# Nanobody variants against a DUF2185 domain-containing protein

The target was a DUF2185 domain-containing protein from Gammaproteobacteria.

Target sequence: MKFNDNYGVYVCPHVFNQESPVFVCVRDPDGDWQFFCHDEECPENSEPHLIGVGHLTEADPSINELTTLAPNTFAERQSPEEPWLFGEIE

Starting nanobody, numbered sequentially along the chain: DVQLVESGGGLVQAGGSLRLSCAASGFIFSFNSMYWGRQAPGKGREWVSDIPGKSGETYYASSVKGRFTISRDNAKNTLYLQMNNLKPEDTALYYCVKEARFWWYDYAWWGQGTQVTVSS

Co-folded model of the target and the binder:
Amino acid sequence: MKFNDNYGVYVCPHVFNQESPVFVCVRDPDGDWQFFCHDEECPENSEPHLIGVGHLTEADPSINELTTLAPNTFAERQSPEEPWLFGEIE
Amino acid sequence: DVQLVESGGGLVQAGGSLRLSCAASGFIFSFNSMYWGRQAPGKGREWVSDIPGKSGETYYASSVKGRFTISRDNAKNTLYLQMNNLKPEDTALYYCVKEARFWWYDYAWWGQGTQVTVSS
Repeated sequence: MKFNDNYGVYVCPHVFNQESPVFVCVRDPDGDWQFFCHDEECPENSEPHLIGVGHLTEADPSINELTTLAPNTFAERQSPEEPWLFGEIE
Repeated sequence: DVQLVESGGGLVQAGGSLRLSCAASGFIFSFNSMYWGRQAPGKGREWVSDIPGKSGETYYASSVKGRFTISRDNAKNTLYLQMNNLKPEDTALYYCVKEARFWWYDYAWWGQGTQVTVSS
């Protein structure tokens, strides 16, 4: 399954500027997709960029594995070469 | 799934020491700040201490500063709380906590807790 390339998602500035691959994804309670680098403080210290998800999936096809996330779930990985760990947000 | 399993609680006399452990799984432990909280009988939950995932400052509630030390072993996915010079006021159920902050939403996961009882 793949994302529609034009579907809008939120990305942190480090991912947007290609300074970091995606390490963390959350699908929030509103059903929106948020993508982050590995810095846990990035959400507090940044504002999101809204982009078409095709910008992420073109560079990293493994992002398409995240289409299965339900609202209030997340995925993390140790590196782009490692599989996603999935979890629920309670 | 996130799992947080606390251990090391028990009954100790005032002035004594205990070391609590928390085994963590289901997330990348080293990416995440970790917290200890506690709840005394009939009271609300209280923040005790926190430690960042990376090198950084640790923080303590004023009631425990100088007596408690938070630490972690990222290779073992384990969080610790060394509690020295324990007081009856420290009697509580102690929880290991993982928090995550994302844009416009905050989330927390709490373990089942480990009981610490300090007798006079």

All structures and effects on binding described here were predicted by computation, and none was measured.

## 1. F102I

In the binder's CDR3 loop, F102 rested against V26 and F36 on the target's strands. Replacing it with isoleucine was expected to help, and this variant became the parent, the design on which further mutations were made.

I102 kept those contacts and also reached target D28 and Q34. Elsewhere, binder F27 settled against target F74, and binder Y107 formed a hydrogen bond to target N72. A compact, branched side chain probably fitted this surface better than a flat ring.

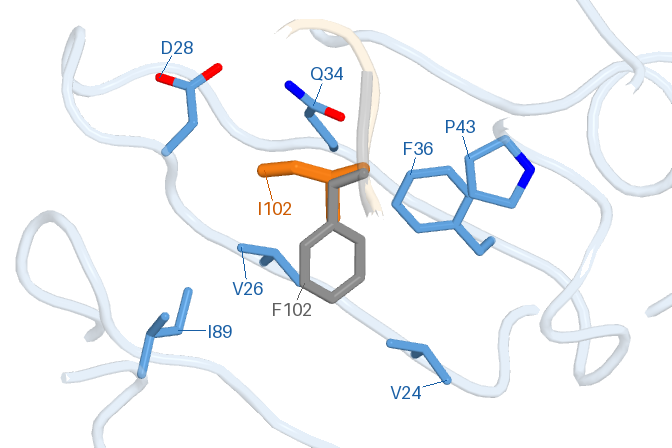
F102I, with the old side chain in gray, the new one in orange and target residues, including V26, D28, Q34 and F36, in blue. In every panel, a dashed line is a polar contact in that particular model; some don't hold up in repeat predictions, and the text doesn't count them.

## 2. S33R/Y105R

S33 in CDR1 hydrogen-bonded to target E40 through both backbone and side chain. Y105 in CDR3 lay against target D28 and P29 and hydrogen-bonded to D30. With arginine at both positions, the variant was far inferior by the score and was dropped.

The complex could not be modelled reliably. Although both sites faced acidic residues, long arginines may have been unable to reproduce the original hydrogen-bond geometry. The effects of the two mutations could not be separated.

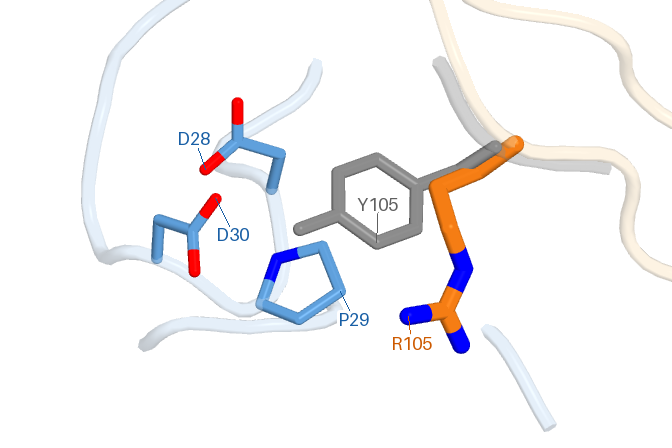
Y105R beside target D28, P29 and D30.

## 3. A100D

A100 in CDR3 made no consistent contact with the target. Aspartate in its place was expected to hurt, so the parent kept alanine.

No dependable binding geometry emerged to explain the result. The carboxylate may have disturbed the loop's shape or been repelled by this acid-rich target.

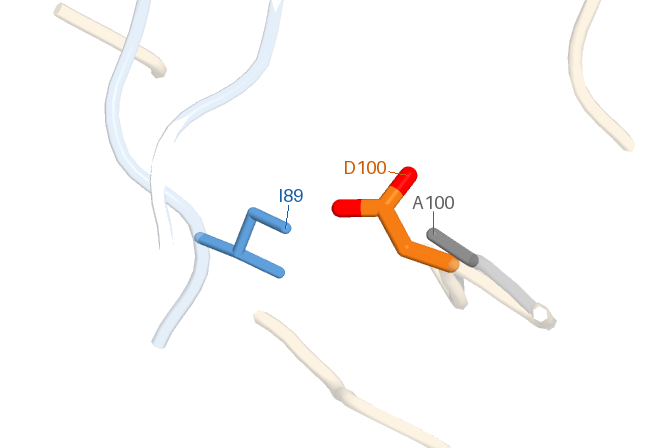
A100D, shown with target I89.

## 4. I28V

This mutation shortened I28 in CDR1, which touched target E76, Q78 and L85 and made a backbone hydrogen bond to E76. The variant was about level with the parent and was not carried forward.

V28 preserved the hydrogen bond and touched target E76, R77 and Q78, while binder Y107 lost its bond to target N72. The smaller branched side chain apparently covered this site adequately.

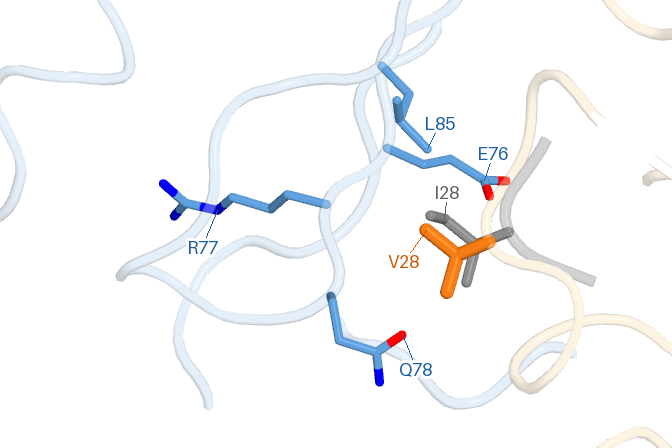
I28V among target E76, R77, Q78 and L85.

## 5. W103H

Histidine replaced W103 in CDR3, which nestled among target Y10, V11, C12, Q34, F36, P43, E47 and P48. The tryptophan also made a backbone hydrogen bond to Q34 and bonded to the backbone of P43 and S46. The mutation was expected to hurt severely and was rejected.

The variant could not be placed on the target with confidence. Histidine is aromatic and can donate a hydrogen bond, but its smaller, more polar ring probably left much of the pocket empty.

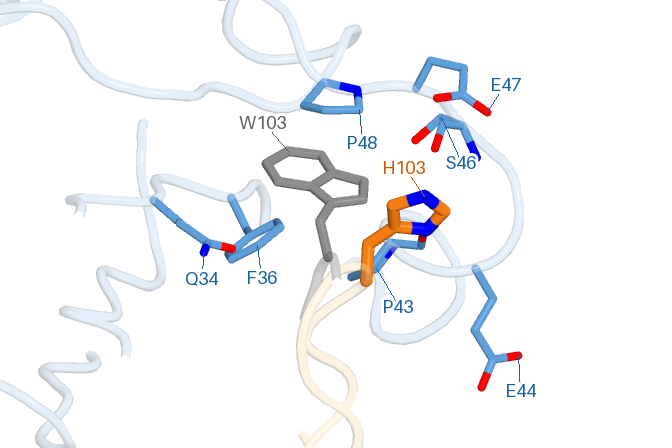
W103H with target residues including Q34, F36, P43 and S46.

## 6. N32H

N32 in CDR1 only grazed target E40 and E76. The variant with histidine here was superior by the score and became the parent.

H32 lay against target E76 and hydrogen-bonded to it, and neighbouring binder F31 gained contact with target V24. The imidazole ring likely offered enough reach and surface to engage a glutamate that asparagine had scarcely met.

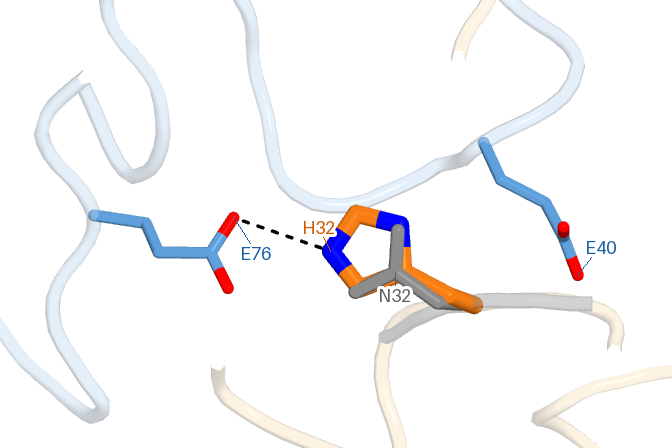
N32H next to target E40 and E76.

## 7. I102R

Binder I102, in contact with target V26, D28, Q34 and F36, was changed to arginine. By the score, the result was far inferior, and isoleucine stayed.

R102 touched only V26 and F36. Binder W104 gained a hydrogen bond to target D28, but W103 lost its backbone bond to target Q34, and Y107 its bond to target N72. A long, charged side chain on this partly hydrophobic patch may have unsettled the surrounding loop.

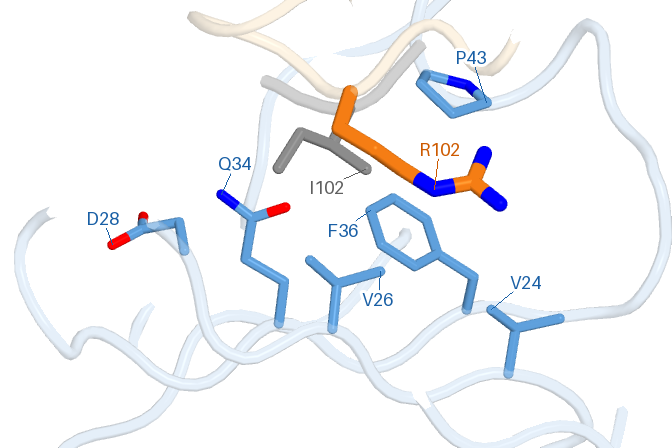
I102R with target residues including V26, D28, Q34 and F36.

## 8. Y107F

Y107 in CDR3 leaned on target P29 and I89 and hydrogen-bonded to N72. Removing its hydroxyl was expected to make little difference, and the parent retained tyrosine.

F107 kept the contacts with P29 and I89 without the hydrogen bond. That bond therefore seemed to contribute little, as is common where water can serve as an alternative partner.

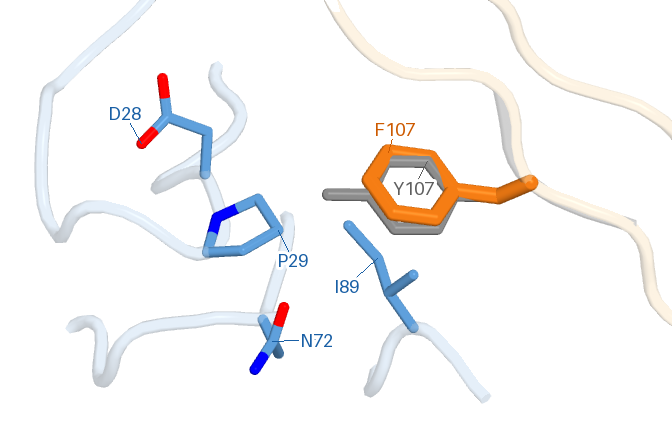
Y107F near target D28, P29, N72 and I89.

## 9. F31Q/I102T

Two hydrophobic binder residues became polar. F31 in CDR1 had contacted target F23, V24, H38 and R77, while I102 had covered target V26, D28, Q34 and F36. Together the mutations were expected to hurt, and neither was kept.

Q31 merely brushed target E40, R77 and Q78, and T102 no longer reached D28. Binder F27 left target F74, binder G53 lost its backbone bond to target E40, and the hydrogen bonds of W103 rearranged. Reduced hydrophobic packing was a plausible cause, though neither mutation was tested alone.

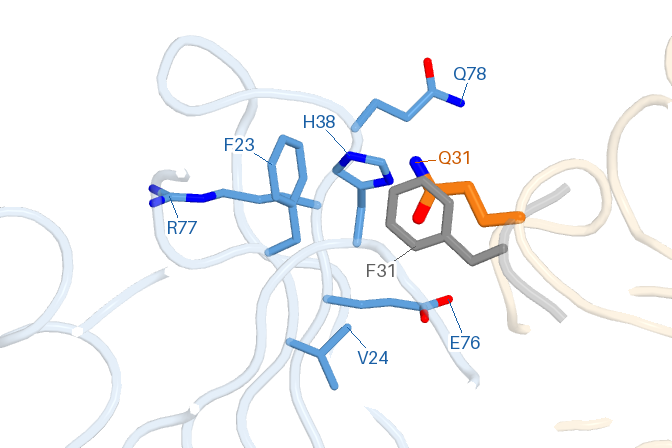
F31Q with target residues including F23, V24, H38 and R77.

## 10. Y107R

Arginine replaced binder Y107, the partner of target P29, N72 and I89. The score was essentially unchanged, and the parent was retained.

R107 hydrogen-bonded to N72 and lay along I89 and E90. Binder R101 exchanged its salt bridge with target E44 for contact with F36 and bonds to the backbone of C37 and D39, while binder F31 lost touch with target V24. Gains and losses may have cancelled. Together with Y107F, this suggested a fairly tolerant position.

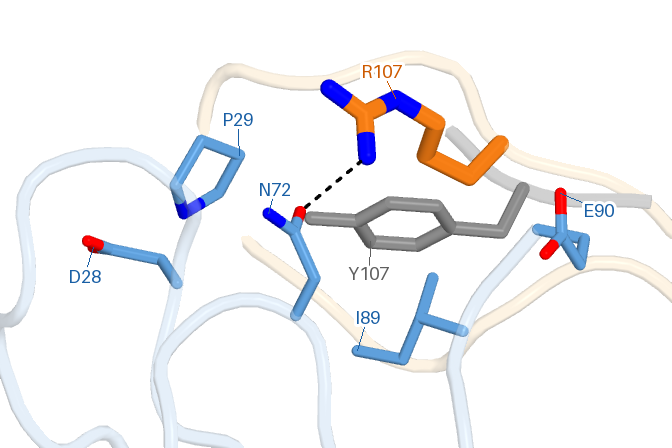
Y107R with target residues including P29, N72, I89 and E90.

## 11. G53T/W103L

G53 in CDR2 made a backbone hydrogen bond to target E40, and binder W103 filled the pocket around target Y10, F36 and P43. Changing them to threonine and leucine, respectively, gave a variant far inferior by the score, which was discarded.

Its bound structure was too uncertain to interpret. Leucine is hydrophobic but lacks the breadth and hydrogen-bond donor of an indole ring, and threonine allows fewer backbone conformations than glycine. Either could have contributed.

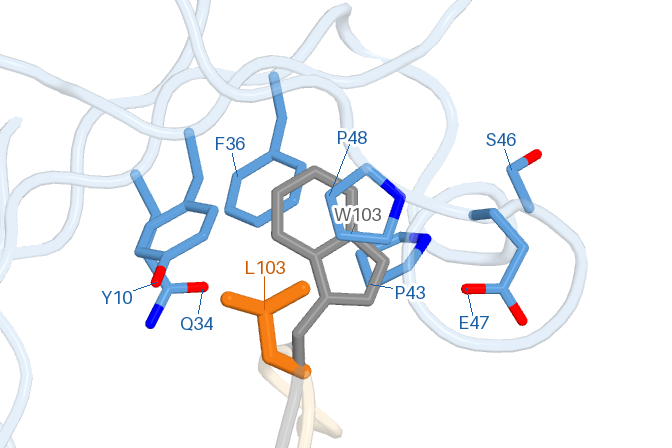
W103L with target residues including Y10, Q34, F36 and P43.

## 12. I28K

In the current parent, binder I28 touched target E76, R77 and Q78 and made a backbone hydrogen bond to E76. Lysine here was expected to hurt greatly and was not adopted.

K28 kept all these contacts and added L85. Binder F31 gained target Q78, while binder G53 lost its bond to target E40. These modest changes did not explain so large a penalty. Since valine had been tolerated, the cost may have come from placing a positive charge beside target R77 or from losing a branched hydrophobic side chain.

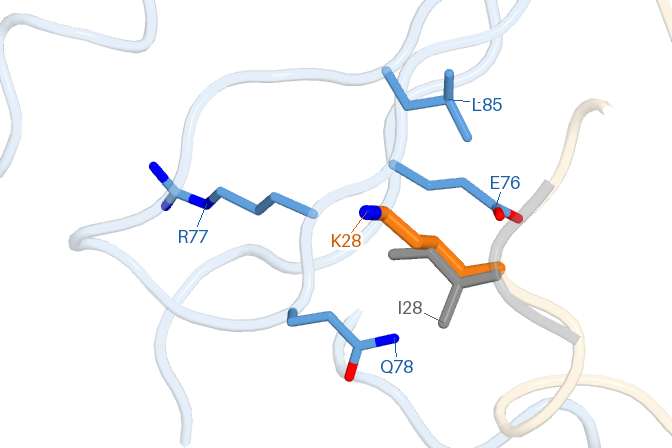
I28K among target E76, R77, Q78 and L85.

## 13. W103Q

Binder W103, which both filled its pocket and bonded to the backbone of target P43 and S46, was changed to glutamine. The variant was inferior by a wide margin, and the parent stood.

No reliable complex was obtained. Glutamine, like histidine, can donate a hydrogen bond, so that ability alone appeared insufficient without the large aromatic surface.

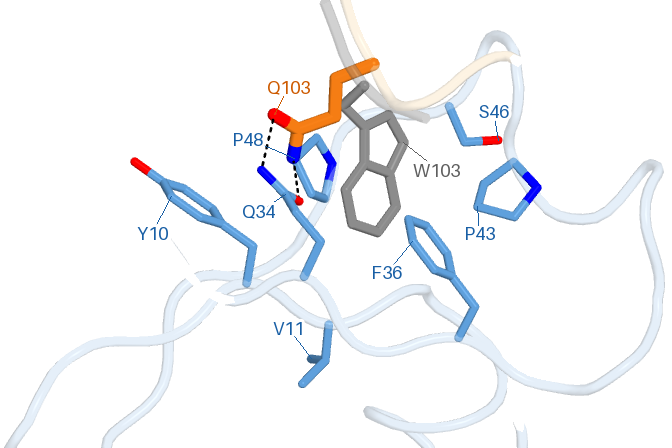
W103Q with target residues including Y10, F36, P43 and S46.

## 14. S33K/W103M

Lysine replaced binder S33, a hydrogen-bond partner of target E40, and methionine replaced W103 in the pocket lined by target Y10, F36 and P48. The pair was expected to hurt badly and was set aside.

The binder's position on the target remained uncertain. Flexible methionine was probably a poor substitute for a rigid indole, and lysine may have been too long for the serine's site, but their separate costs were unknown.

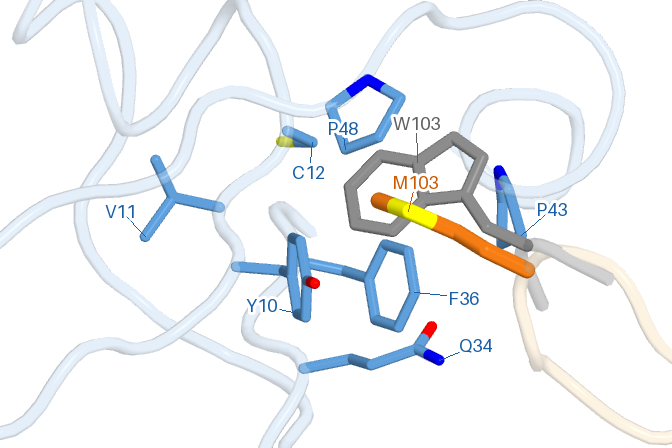
W103M with target residues including Y10, C12, F36 and P48.

## 15. W103G

This mutation removed the whole side chain of binder W103 from among target Y10, Q34, F36, P43 and their neighbours. By the score, the variant was far inferior, and tryptophan was retained.

The modelling gave no trustworthy bound arrangement. Glycine would be expected to empty the pocket and loosen CDR3, in keeping with the poor results for every smaller residue tried here.

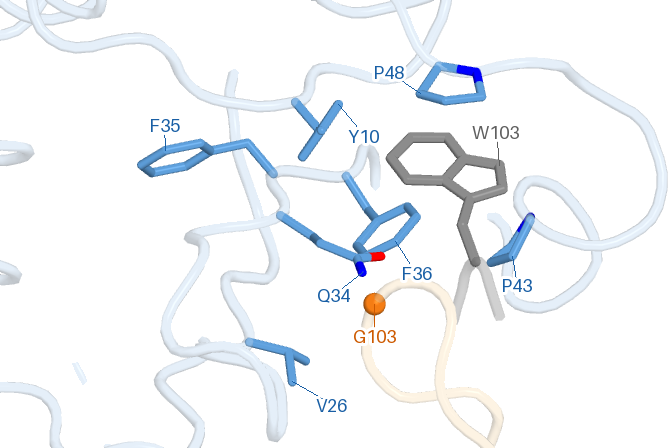
W103G laid onto the parent's pose, with target residues including Y10, Q34, F36 and P43.

## 16. H32Y/I102F

Binder H32, which touched and hydrogen-bonded to target E76, became tyrosine. At the same time I102, lying on target V26, D28, Q34 and F36, reverted to phenylalanine. The combination was expected to hurt and was not kept.

Y32 maintained the interactions with E76, but F102 reached only V26 and F36. Binder F27 lost target F74, and binder Y107 lost its bond to target N72. This mirrored the first variant and pointed to the reversion as a likely cause, although the effect of H32Y alone was unknown.

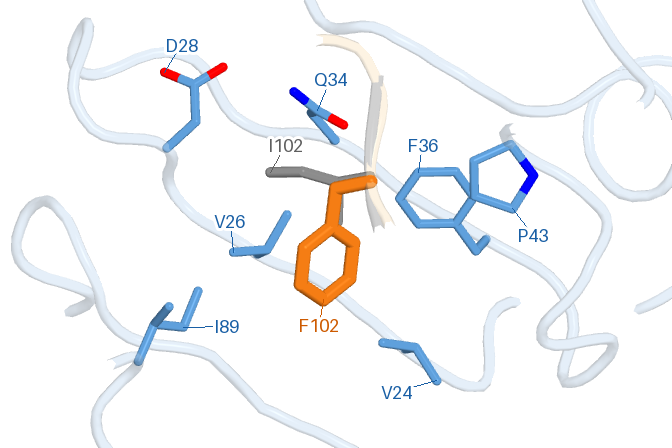
I102F with target residues including V26, D28, Q34 and F36.

## 17. P52K/A108E

P52 in CDR2 made only glancing contact with target E40, and A108 in CDR3 had no persistent target partner. With lysine at 52 and glutamate at 108, the variant was superior by the score, and both mutations passed into the parent.

K52 only skimmed target E40 and E41, and E108 made no steady contact, so direct contacts did not explain the gain. Longer-range attraction between the lysine and those glutamates was possible, but neither mutation could be credited individually.

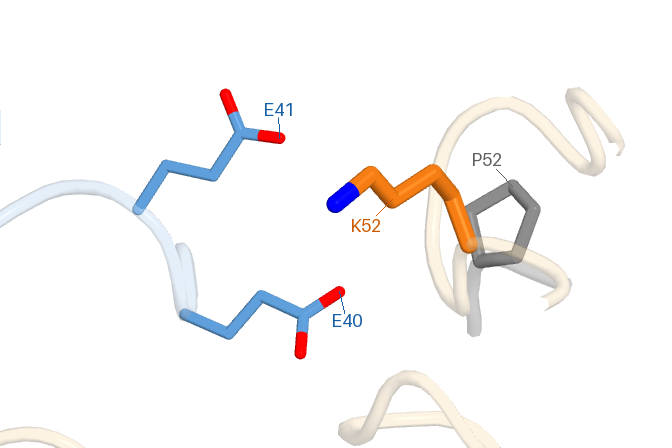
P52K near target E40 and E41.

## 18. W109N

W109, at the end of CDR3, rested on target F74 and I89 and hydrogen-bonded to the backbone of E88. Asparagine in its place was expected to help, and the mutation was kept.

N109 gave up the packing but preserved the hydrogen bond. Binder Y107 gained contact with target E90, and binder D1 no longer sat close to the like charge of target E88. The smaller residue may have let this edge of the interface settle with less repulsion.

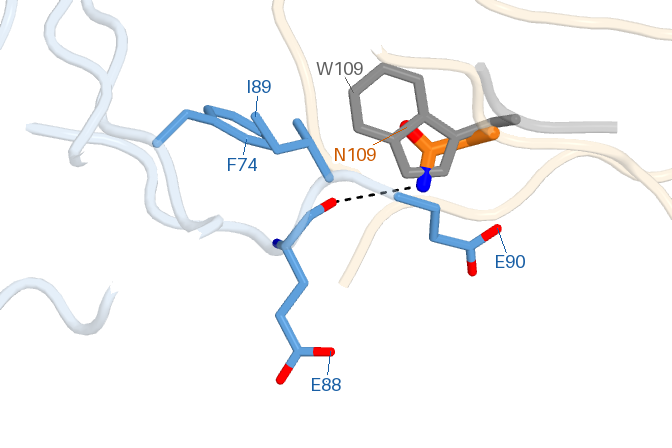
W109N beside target F74, E88, I89 and E90.

## The final design and what the target favors

The best design was variant 18, which carried N32H/P52K/F102I/A108E/W109N. It was far superior to the starting nanobody by the score, and its interface was predicted with confidence.

Final sequence: DVQLVESGGGLVQAGGSLRLSCAASGFIFSFHSMYWGRQAPGKGREWVSDIKGKSGETYYASSVKGRFTISRDNAKNTLYLQMNNLKPEDTALYYCVKEARIWWYDYENWGQGTQVTVSS

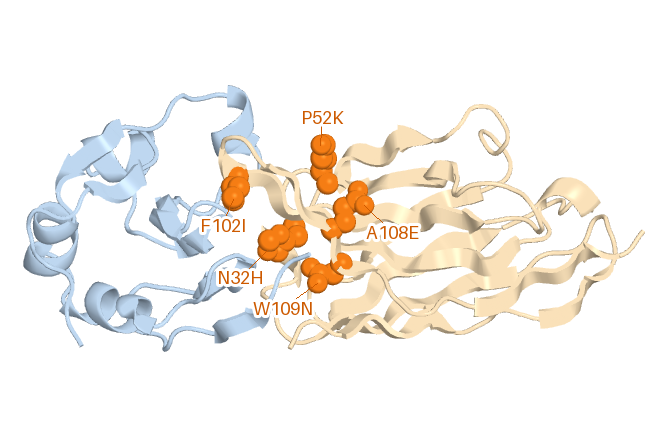
The whole final complex, with the target in pale blue, the binder in pale orange and the side chains that differ from the start as orange spheres.

The predictions favored an interface built around CDR3, with tryptophan at 103 filling the pocket around target Y10, F36 and P43, and a branched hydrophobic isoleucine at 102 covering the adjacent strands. Binder W104 and Y105 added aromatic packing, and R101 formed a salt bridge with target E44, although none of these was varied alone. Position 107 accepted tyrosine, phenylalanine or arginine. At 109, a small polar asparagine bonding to the backbone of target E88 was preferred to tryptophan.

In CDR1, the favored arrangement had isoleucine or valine at 28, phenylalanine at 31 against target F23 and V24, and histidine at 32 facing target E76. The small binder residues S33 and G53 supplied hydrogen bonds to target E40. P52K/A108E was supported only as a pair.

The predictions argued against replacing W103, placing aspartate at 100, or making 31 and 102 polar together. They also discouraged adding positive charge simply because the target is acidic: lysine at 28, arginine at 102 and paired arginines at 33 and 105 were all expected to weaken binding sharply.